# Tuning a minibinder against chicken cathepsin K

The target is cathepsin K from Gallus gallus: APAAVDWRRKGYVTPVKDQGQCGSCWAFSSVGALEGQLKRRTGKLLSLSPQNLVYCVSNNNGCGGGYMTNAFEYVRLNRGIDSEDAYPYIGQDESCMYSPTGKAAKCRGYREIPEDNEKALKRAVARIGPVSVGIDASLPSFQFYSRGVYYDTGCNPENINHAVLAVGYGAQKGTKHWIIKNSWGTEWGNKGYVLLARNMKQTCGIANLASFPKM

The starting design is a 66-residue minibinder: SEEIEKLEKRLLSFMNRNLGAKSFEVDGNEVYLYFYPGVTLTEEDYKQMEIMTEAFLELKEEILKQ

The two are predicted to dock like this:
């Protein structure tokens, strides 16, 4: 695997979004991974609908949380997911309004990264594209992150409470990192991104709930 | 300053996303949060508010010392 990968430079990553007051991070993480695979398969980059997932994935909890793997399975069983334009984000739980005419992508299933295996995660990001991941984002240091490689020994890999998207990896001044797309708008972090420490003794659990869709 | 404005936006974003806060103001060492109508906070929410507002005030003071 290469020493560094950044899928943003290959046109695999849509603009940073803002989930608002809805706990829909899992939906934004899921569409981000699907968007990358859609680009890989078709050469087209477009935003897919997190609202389609928030309201239609019945075994998740909508704005109360959910799992990316349930979202990928929903897209497989439903035989599609709408584009953002066809099913815009409103950040609330409502009736499922999926429309086949708005369909922009499909999913054939998903694969999970072996738990606590950043080497496997690196291989997946390098070979497949952006990967959905879970992290502990609860610390004030994360909430106020602005630049550099984020590392805080208080981070708890057993307390996965936020879903984000690993769009690459690399190193900055000798410190290895993951390139992470968040869904808290462009004013958070570094234009909506965080560089999260990679292969360090203490982690935020990035490899503990990681998956990607098969397309 | 620009740095303090960024901290304020991040505090508001956290409080809005997690607690339903509409806005806030800072008066000395106190942070006053204003909520949308109908918001009900748990004991855990109050703990989160305290942790985050204390972290905000500490970072603000560090910026002001520069």
């Amino acid at each position: 695997a290469p020493a560094a990968v950044d899928w943003r430079r290959k046109g695999y990553v849509t603009p940073v979004k803002d989930q608002g007051q809805c706990g829909s991070c899992w939906a934004f993480s899921s569409v981000g991974a699907l968007e990358g695979q859609l680009k890989r398969r078709t050469g087209k980059l477009l935003s897919l609908s997190p609202q389609n997932l928030v309201y239609c994935v019945s075994n998740n909890n909508g704005c109360g949380g959910g799992y990316m793997t349930n979202a990928f399975e929903y897209v497989r069983l439903n035989r599609g997911i709408d584009s953002e334009d066809a099913y815009p984000y409103i950040g609330q739980d409502e009736s499922c309004m999926y429309s086949p005419t708005g369909k922009a992508a499909k999913c054939r299933g998903y694969r999970e990264i072996p738990e606590d295996n950043e080497k496997a995660l690196k291989r997946a990001v390098a070979r497949i594209g952006p990967v959905s991941v879970g992290i502990d984002a609860s610390l004030p240091s994360f909430q106020f992150y602005s630049r550099g490689v984020y590392y805080d020994t208080g981070c708890n890999p057993e307390n996965i409470n936020h879903a984000v998207l690993a769009v690459g990896y690399g190193a900055q001044k000798g410190t290895k990192h993951w390139i992470i797309k968040n869904s808290w708008g462009t004013e958070w972090g570094n234009k909506g991104y965080v560089l999260l420490a990679r292969n360090m003794k203490q982690t935020c659990g990035i490899a503990n709930l990681a998956s990607f869709p098969k397309m | 300053s620009e740095e303090i404005e960024k901290l304020e936006k991040r505090l508001l974003s956290f409080m809005n996303r997690n607690l339903g806060a509409k806005s806030f103001e800072v008066d000395g060492n106190e942070v006053y949060l204003y909520f949308y109508p109908g918001v009900t906070l748990t004991e855990e929410d109050y703990k989160q508010m305290e942790i985050m507002t204390e972290a905000f005030l500490e970072l603000k003071e560090e910026i002001l010392k520069q």

The site combines the target's helical Pro140, Gln143 and Phe144 with loop residues including Gln21, Ser146, Trp184, Glu187 and Gly189. Two binder helices lie against it. All structures and binding effects here come from computation, not experiment.

Every substitution is in the binder. Each mutant is built from and compared with the current lead, the best design so far.

## Phe14Ser and Met52Phe

Phe14, in the first helix, rests on target Gln143, while Met52, in the second, spans target Pro140, Gln143 and Phe144. Is the Phe14Ser/Met52Phe mutant predicted to bind more strongly?

No, it appears to bind more weakly and is dropped. No reliable bound arrangement emerges. Either losing one ring or forcing another into flexible methionine's place could be responsible.

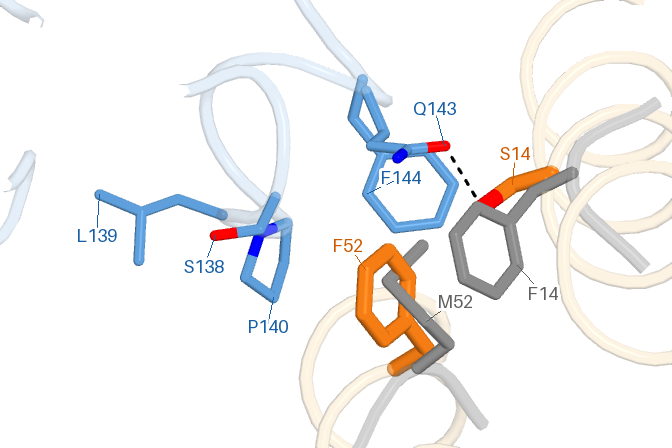
Met52Phe and Phe14Ser beside target Ser138, Leu139, Pro140, Gln143 and Phe144, with old side chains gray, new ones orange and target residues blue. In every panel, a dashed line is a polar contact in that particular model; only those that persist from model to model count as bonds in the text.

## Phe14Tyr and Asn29Asp

Phe14 meets target Gln143, whereas loop residue Asn29 has no lasting target contact. Does Phe14Tyr with Asn29Asp gain or lose affinity?

Neither; predicted affinity is conserved, and the lead stands. Tyrosine keeps the packing, probably because it keeps the ring, though binder Phe56 loses contact with target Phe144.

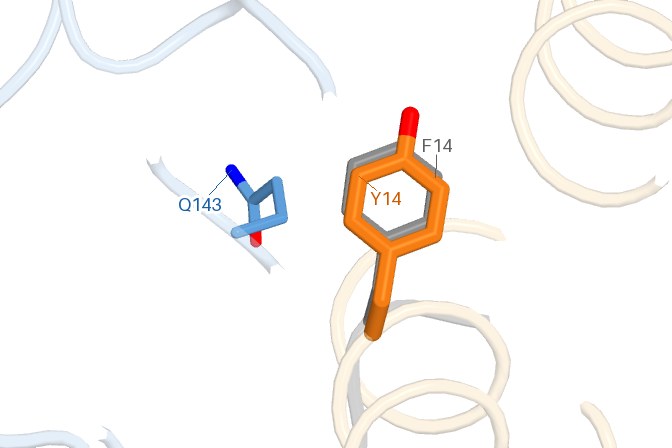
Phe14Tyr beside target Gln143.

## Gly20Leu

The binder's Gly20, in a loop, grazes target Gln21. Is the Gly20Leu mutant a poorer binder?

No, it is modelled as equivalent and is not kept. Leucine does settle against that glutamine, but a greasy contact with a polar residue may be worth little.

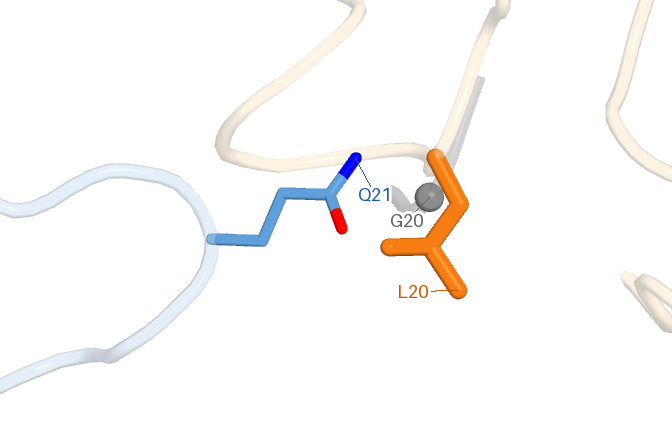
Gly20Leu beside target Gln21.

## Leu11Ile

Leu11, in the first helix, leans on target Phe144. Would Leu11Ile make the binder hold on more firmly?

No, less firmly by prediction, so leucine stays. The mutant cannot be placed on the target with confidence. Isoleucine branches at the beta carbon, next to the backbone, which may suit this helical position poorly.

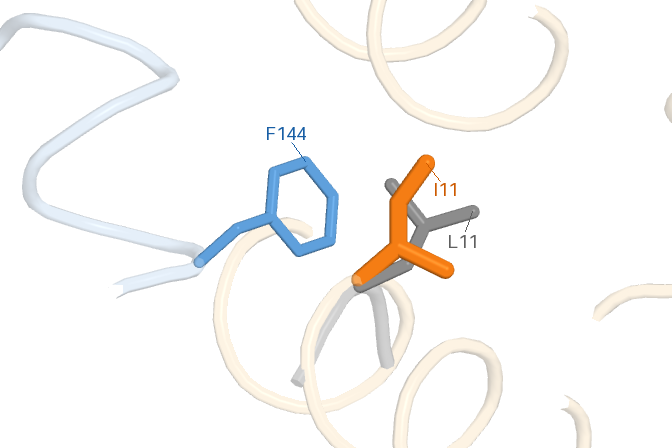
Leu11Ile beside target Phe144.

## Glu58Lys

Glu58, in the second helix, makes no regular target contact. Is Glu58Lys a gain or a loss for binding?

It is a predicted gain and becomes the current lead. Lysine finds no steady partner either, so contacts do not explain the result, though the charge reversal might act at a distance.

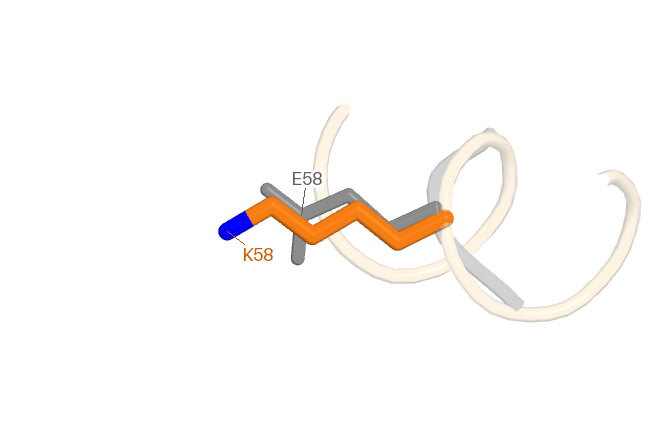
Glu58Lys, with no target residue near enough to draw.

## Leu11Phe and Ala21Val

Leu11 touches target Phe144, while the binder's Ala21 sits in a loop off the interface. Is Leu11Phe with Ala21Val predicted to bind more strongly?

Yes, slightly, and both are carried forward. Phe11 now meets target Phe144, binder Lys9 gains a salt bridge to target Glu187, and binder Arg10 loses its hydrogen bond to the Phe144 backbone. Pairing aromatic rings may help, but Val21, though still without a partner, could contribute.

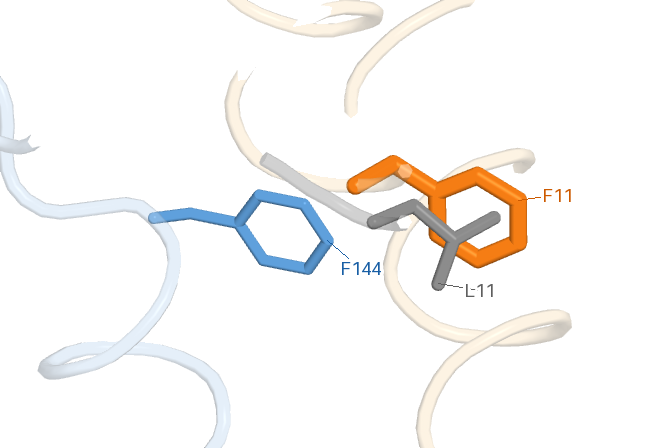
Leu11Phe beside target Phe144.

## Phe14Tyr and Met15Phe

Phe14 lies against target Gln143, and its neighbor Met15 does not engage the target. Does Phe14Tyr with Met15Phe make a poorer binder?

No, an equivalent one in the model, so neither is kept. Tyrosine again seems to stand in for phenylalanine, Phe15 adds no contact, and binder Arg10 stops packing against target Phe144.

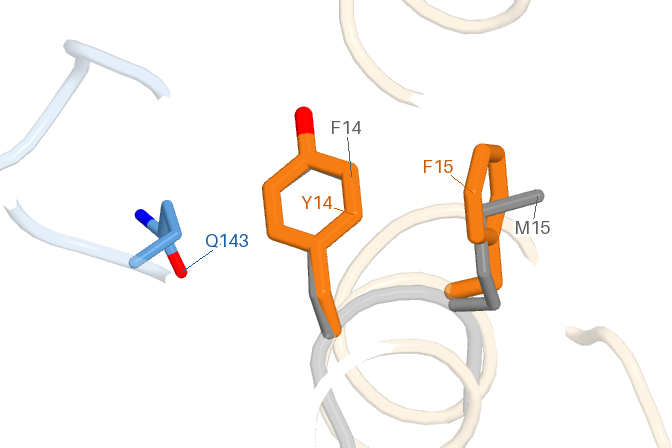
Phe14Tyr and Met15Phe with target Gln143.

## Ser13Ala

Ser13, in the first helix, only brushes target Trp184. Would Ser13Ala tighten the hold?

No, the expected hold is about as firm as before, and the lead is unchanged. That light touch disappears, as does the bridge from binder Lys9 to target Glu187, suggesting that neither is essential.

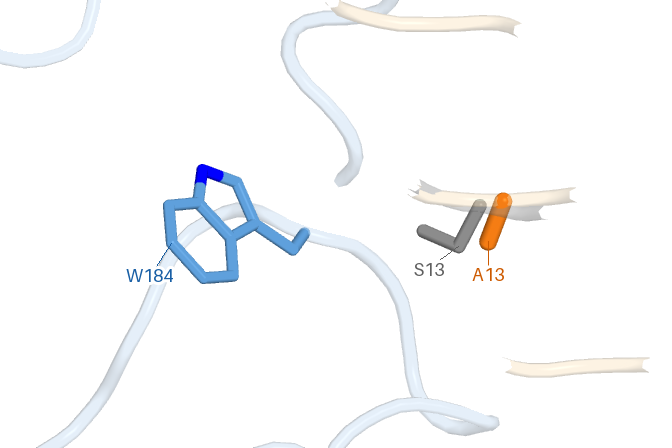
Ser13Ala near target Trp184.

## Phe11Val

Phe11 presses on target Phe144. Would you call Phe11Val a gain or a loss?

It is a large predicted loss and is discarded, with no dependable model of the complex. Valine is beta-branched like isoleucine and smaller still, so it probably cannot cover the target's ring as leucine and phenylalanine do.

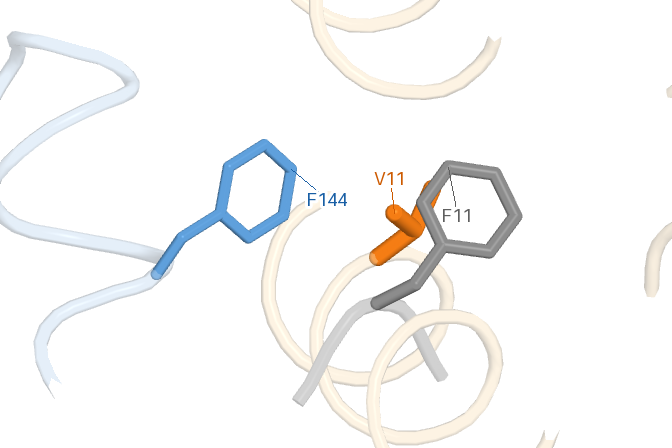
Phe11Val beside target Phe144.

## Asn16Ser, Met52Phe and Ala55Val

The backbone of Asn16 hydrogen-bonds to target Gln21. Met52 covers target Pro140, Gln143 and Phe144, and Ala55 touches the same proline. Are Asn16Ser, Met52Phe and Ala55Val together predicted to strengthen binding?

No, binding appears far weaker, and the lead stands. The bound geometry is uncertain. Bulkier side chains may crowd target Pro140, and both mutants carrying Phe52 lose ground, but neither isolates it.

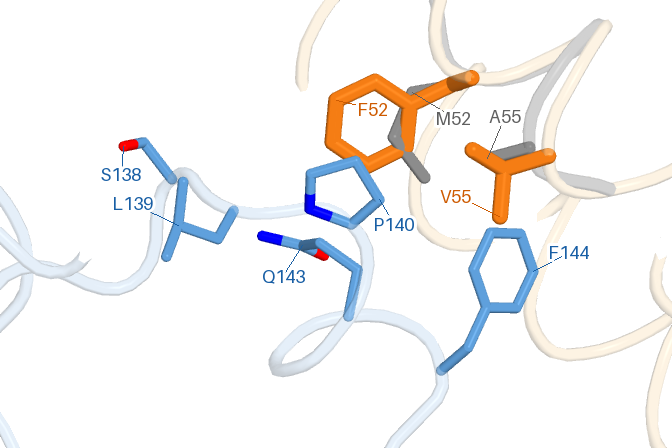
Met52Phe and Ala55Val with target Ser138, Leu139, Pro140, Gln143 and Phe144.

## Phe14Tyr and Leu19His

Phe14 contacts target Gln143, while Leu19, farther along the helix, has no stable target partner. Does Phe14Tyr with Leu19His gain or lose affinity?

It gains predicted affinity and becomes the current lead. Tyr14 packs as before and His19 adds no contact, leaving the gain unexplained. The earlier neutral tyrosine mutants hint at histidine or the combination.

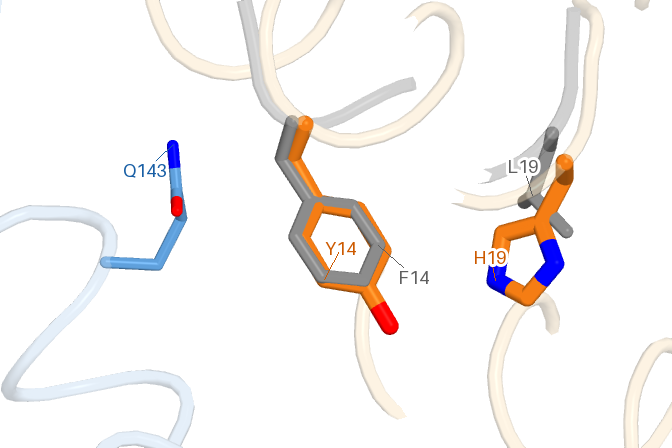
Phe14Tyr and Leu19His with target Gln143.

## Ile4Leu, Ser13Gly and Met49Ile

The helical residues Ile4, Ser13 and Met49 make no persistent target contact in this lead. Is the Ile4Leu/Ser13Gly/Met49Ile mutant a poorer binder?

No, it is predicted to be a better one, and all three are kept. None engages the target, and binder Asn16 loses a hydrogen bond to target Gln21, so the contacts offer no explanation.

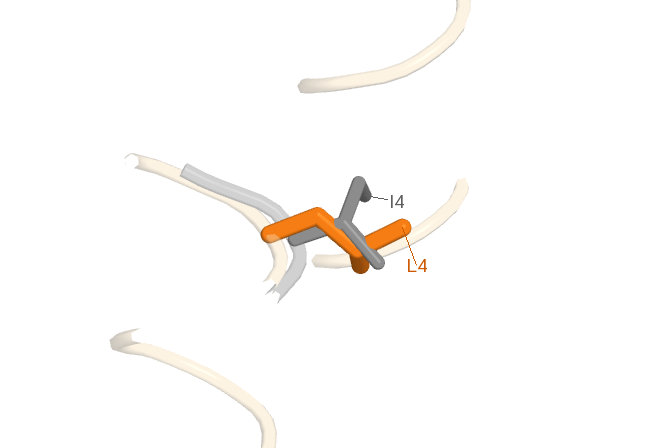
Ile4Leu, with no target residue close enough to show.

## Tyr36Asp

Tyr36, in a loop, rests against target Gln21. Would the binder hold more firmly with Tyr36Asp?

Yes, slightly more firmly in the model, making this the current lead. Aspartate replaces the packing with a hydrogen bond, and its carboxylate plausibly suits the glutamine's amide better than a bulky ring does.

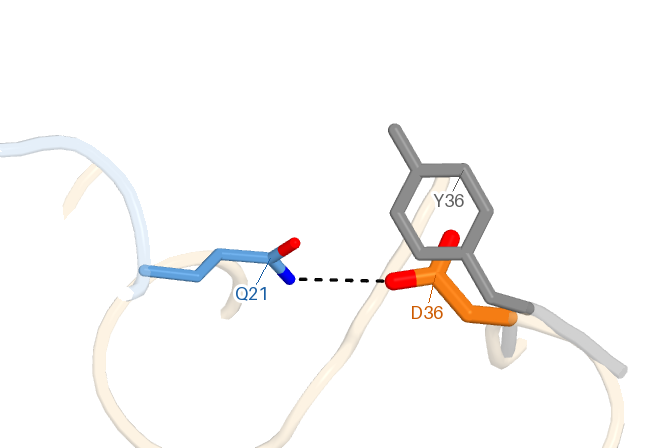
Tyr36Asp beside target Gln21.

## Phe11Leu

Phe11 still meets target Phe144. Is the reversal Phe11Leu a gain or a loss?

The prediction is a wash, so phenylalanine stays. Leucine reaches the same ring, as binder Phe56 now does, and binder Ile51 settles on target Pro140. Either hydrophobic residue seems adequate here, perhaps because neither is beta-branched.

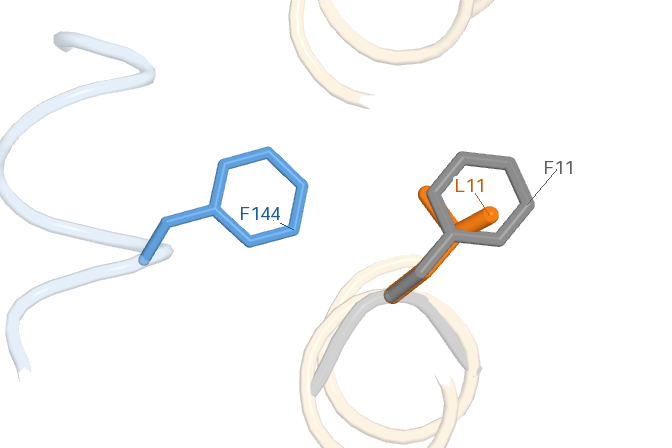
Phe11Leu beside target Phe144.

## Ile51Leu

Ile51, in the second helix, scarcely reaches target Pro140. Is Ile51Leu predicted to bind more strongly?

No, it appears comparable and is set aside. Leucine packs against the proline while binder Ala55 ceases to, so one contact may simply replace another.

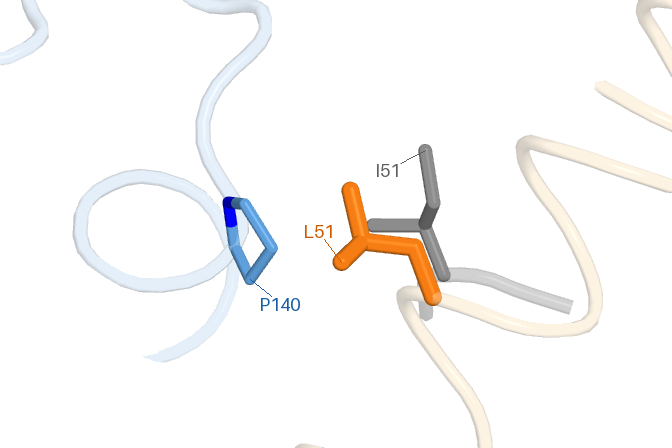
Ile51Leu beside target Pro140.

## Val31Ile and Gln48Lys

Val31, in a strand, and Gln48, in the second helix, lie off the interface. Does Val31Ile with Gln48Lys gain or lose affinity?

Neither; computed affinity holds level, and the lead remains. The replacements do not engage the target either, which may be why.

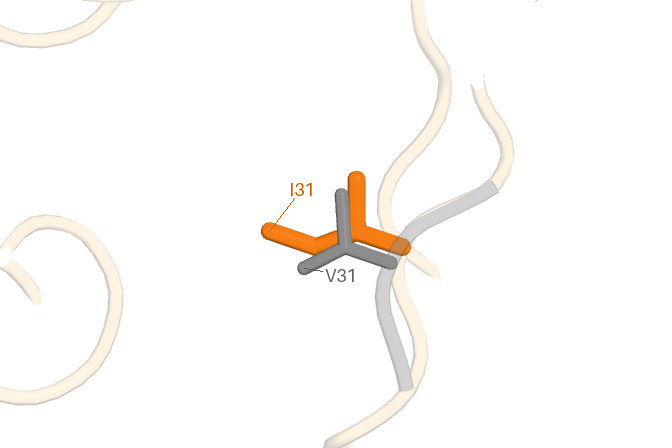
Val31Ile, with no target residue in drawing range.

## Tyr14Asn

Tyr14 lies on target Gln143. Is the Tyr14Asn mutant a poorer binder?

Yes, it is predicted to be poorer, so tyrosine stays. Asparagine hydrogen-bonds to that glutamine, binder Glu3 gains a salt bridge to target Arg147, and binder Asn16 regains a bond to target Gln21. However, binder Met52 leaves target Phe144, and binder Arg10 loses its bond to the target's Glu187 backbone. The new polar contacts apparently cannot repay the lost packing.

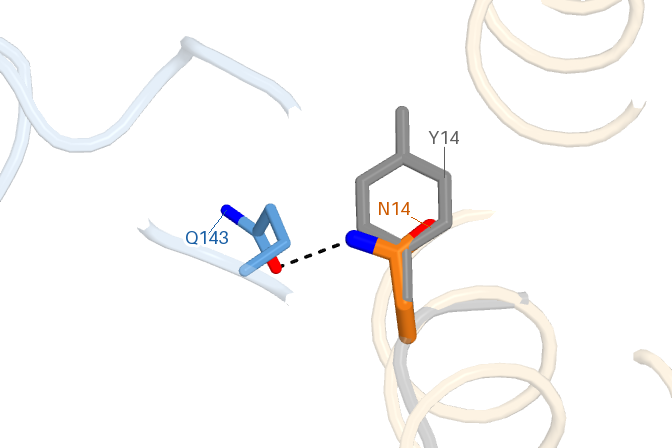
Tyr14Asn beside target Gln143.

## Lys9Arg, Asn16Ser and Leu64Lys

Lys9 pairs with target Glu187, Asn16 meets target Gln21 through packing and a backbone hydrogen bond, and Leu64 has no target partner. Would Lys9Arg, Asn16Ser and Leu64Lys give a firmer hold?

No, the modelled hold is slightly weaker, and they are dropped. Arg9 keeps the salt bridge, Ser16 trades packing for another hydrogen bond, and Lys64 stays unengaged. Binder Lys6 approaches target Arg147, so repulsion may contribute, but no single substitution can be blamed.

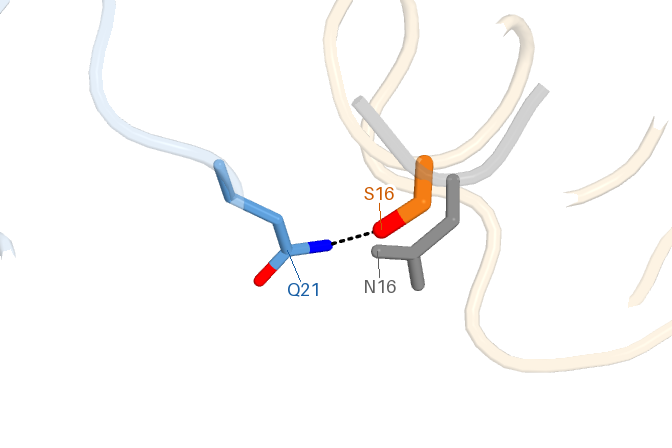
Asn16Ser beside target Gln21.

## Arg10His, Tyr14Ser and Phe56Val

Arg10 lies along target Phe144 and Ser146 and hydrogen-bonds to the target backbone at Glu187 and Gly189. Tyr14 covers target Gln143, and Phe56 skims target Phe144. Are Arg10His, Tyr14Ser and Phe56Val together a gain or a loss?

They are a large predicted loss, and the lead stands. His10 touches target Phe144 and Trp188 and bonds to the backbone of target Tyr145 and Gly189. Ser14 touches and bonds to target Gln143, Val56 meets target Phe144, and binder Lys6 and Asn16 gain contacts. Losing tyrosine's ring or arginine's reach and charge may outweigh all this, though the effects cannot be separated.

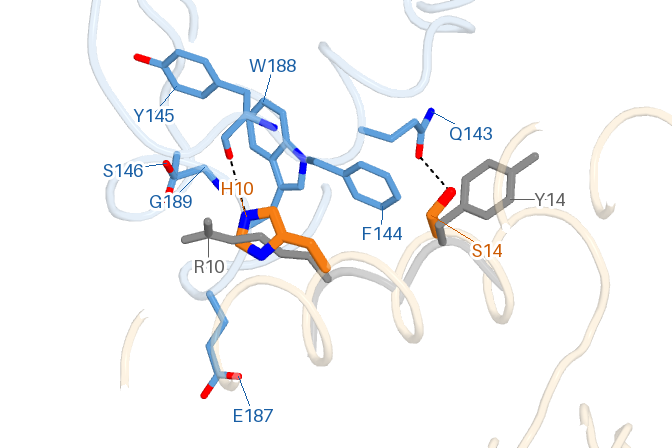
Arg10His and Tyr14Ser with target Gln143 to Ser146 and Glu187 to Gly189.

## The resulting design

The best design overall is: SEELEKLEKRFLGYMNRNHGVKSFEVDGNEVYLYFDPGVTLTEEDYKQIEIMTEAFLKLKEEILKQ

It carries Ile4Leu, Leu11Phe, Ser13Gly, Phe14Tyr, Leu19His, Ala21Val, Tyr36Asp, Met49Ile and Glu58Lys. It is predicted to bind far better than the start, through a confidently modelled interface.

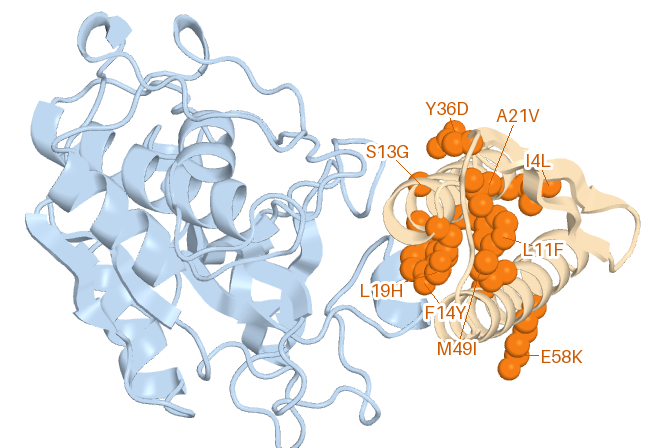
The final complex, with the target pale blue, the binder pale orange and substituted side chains as orange spheres.

## What does this target want?

The predictions favor hydrophobic cover for target Phe144, supplied by binder Leu7, Phe11, Met52 and Leu59, with leucine or phenylalanine at position 11. They also favor an aromatic ring at 14 against target Gln143 and, slightly, aspartate at 36 facing target Gln21.

Binder Arg10, flexible Met52 and small Ala55 look worth keeping, although they change only in combinations. Binder Lys9, Asn16 and Arg17 add polar links to target Glu187, Gln21 and Gln143, respectively. Positions off the interface deserve attention too, since several predicted gains involve them.

The predictions disfavor beta-branched residues at 11, small polar residues at 14 even when they add hydrogen bonds, and, less certainly, extra bulk at 52 and 55 against target Pro140.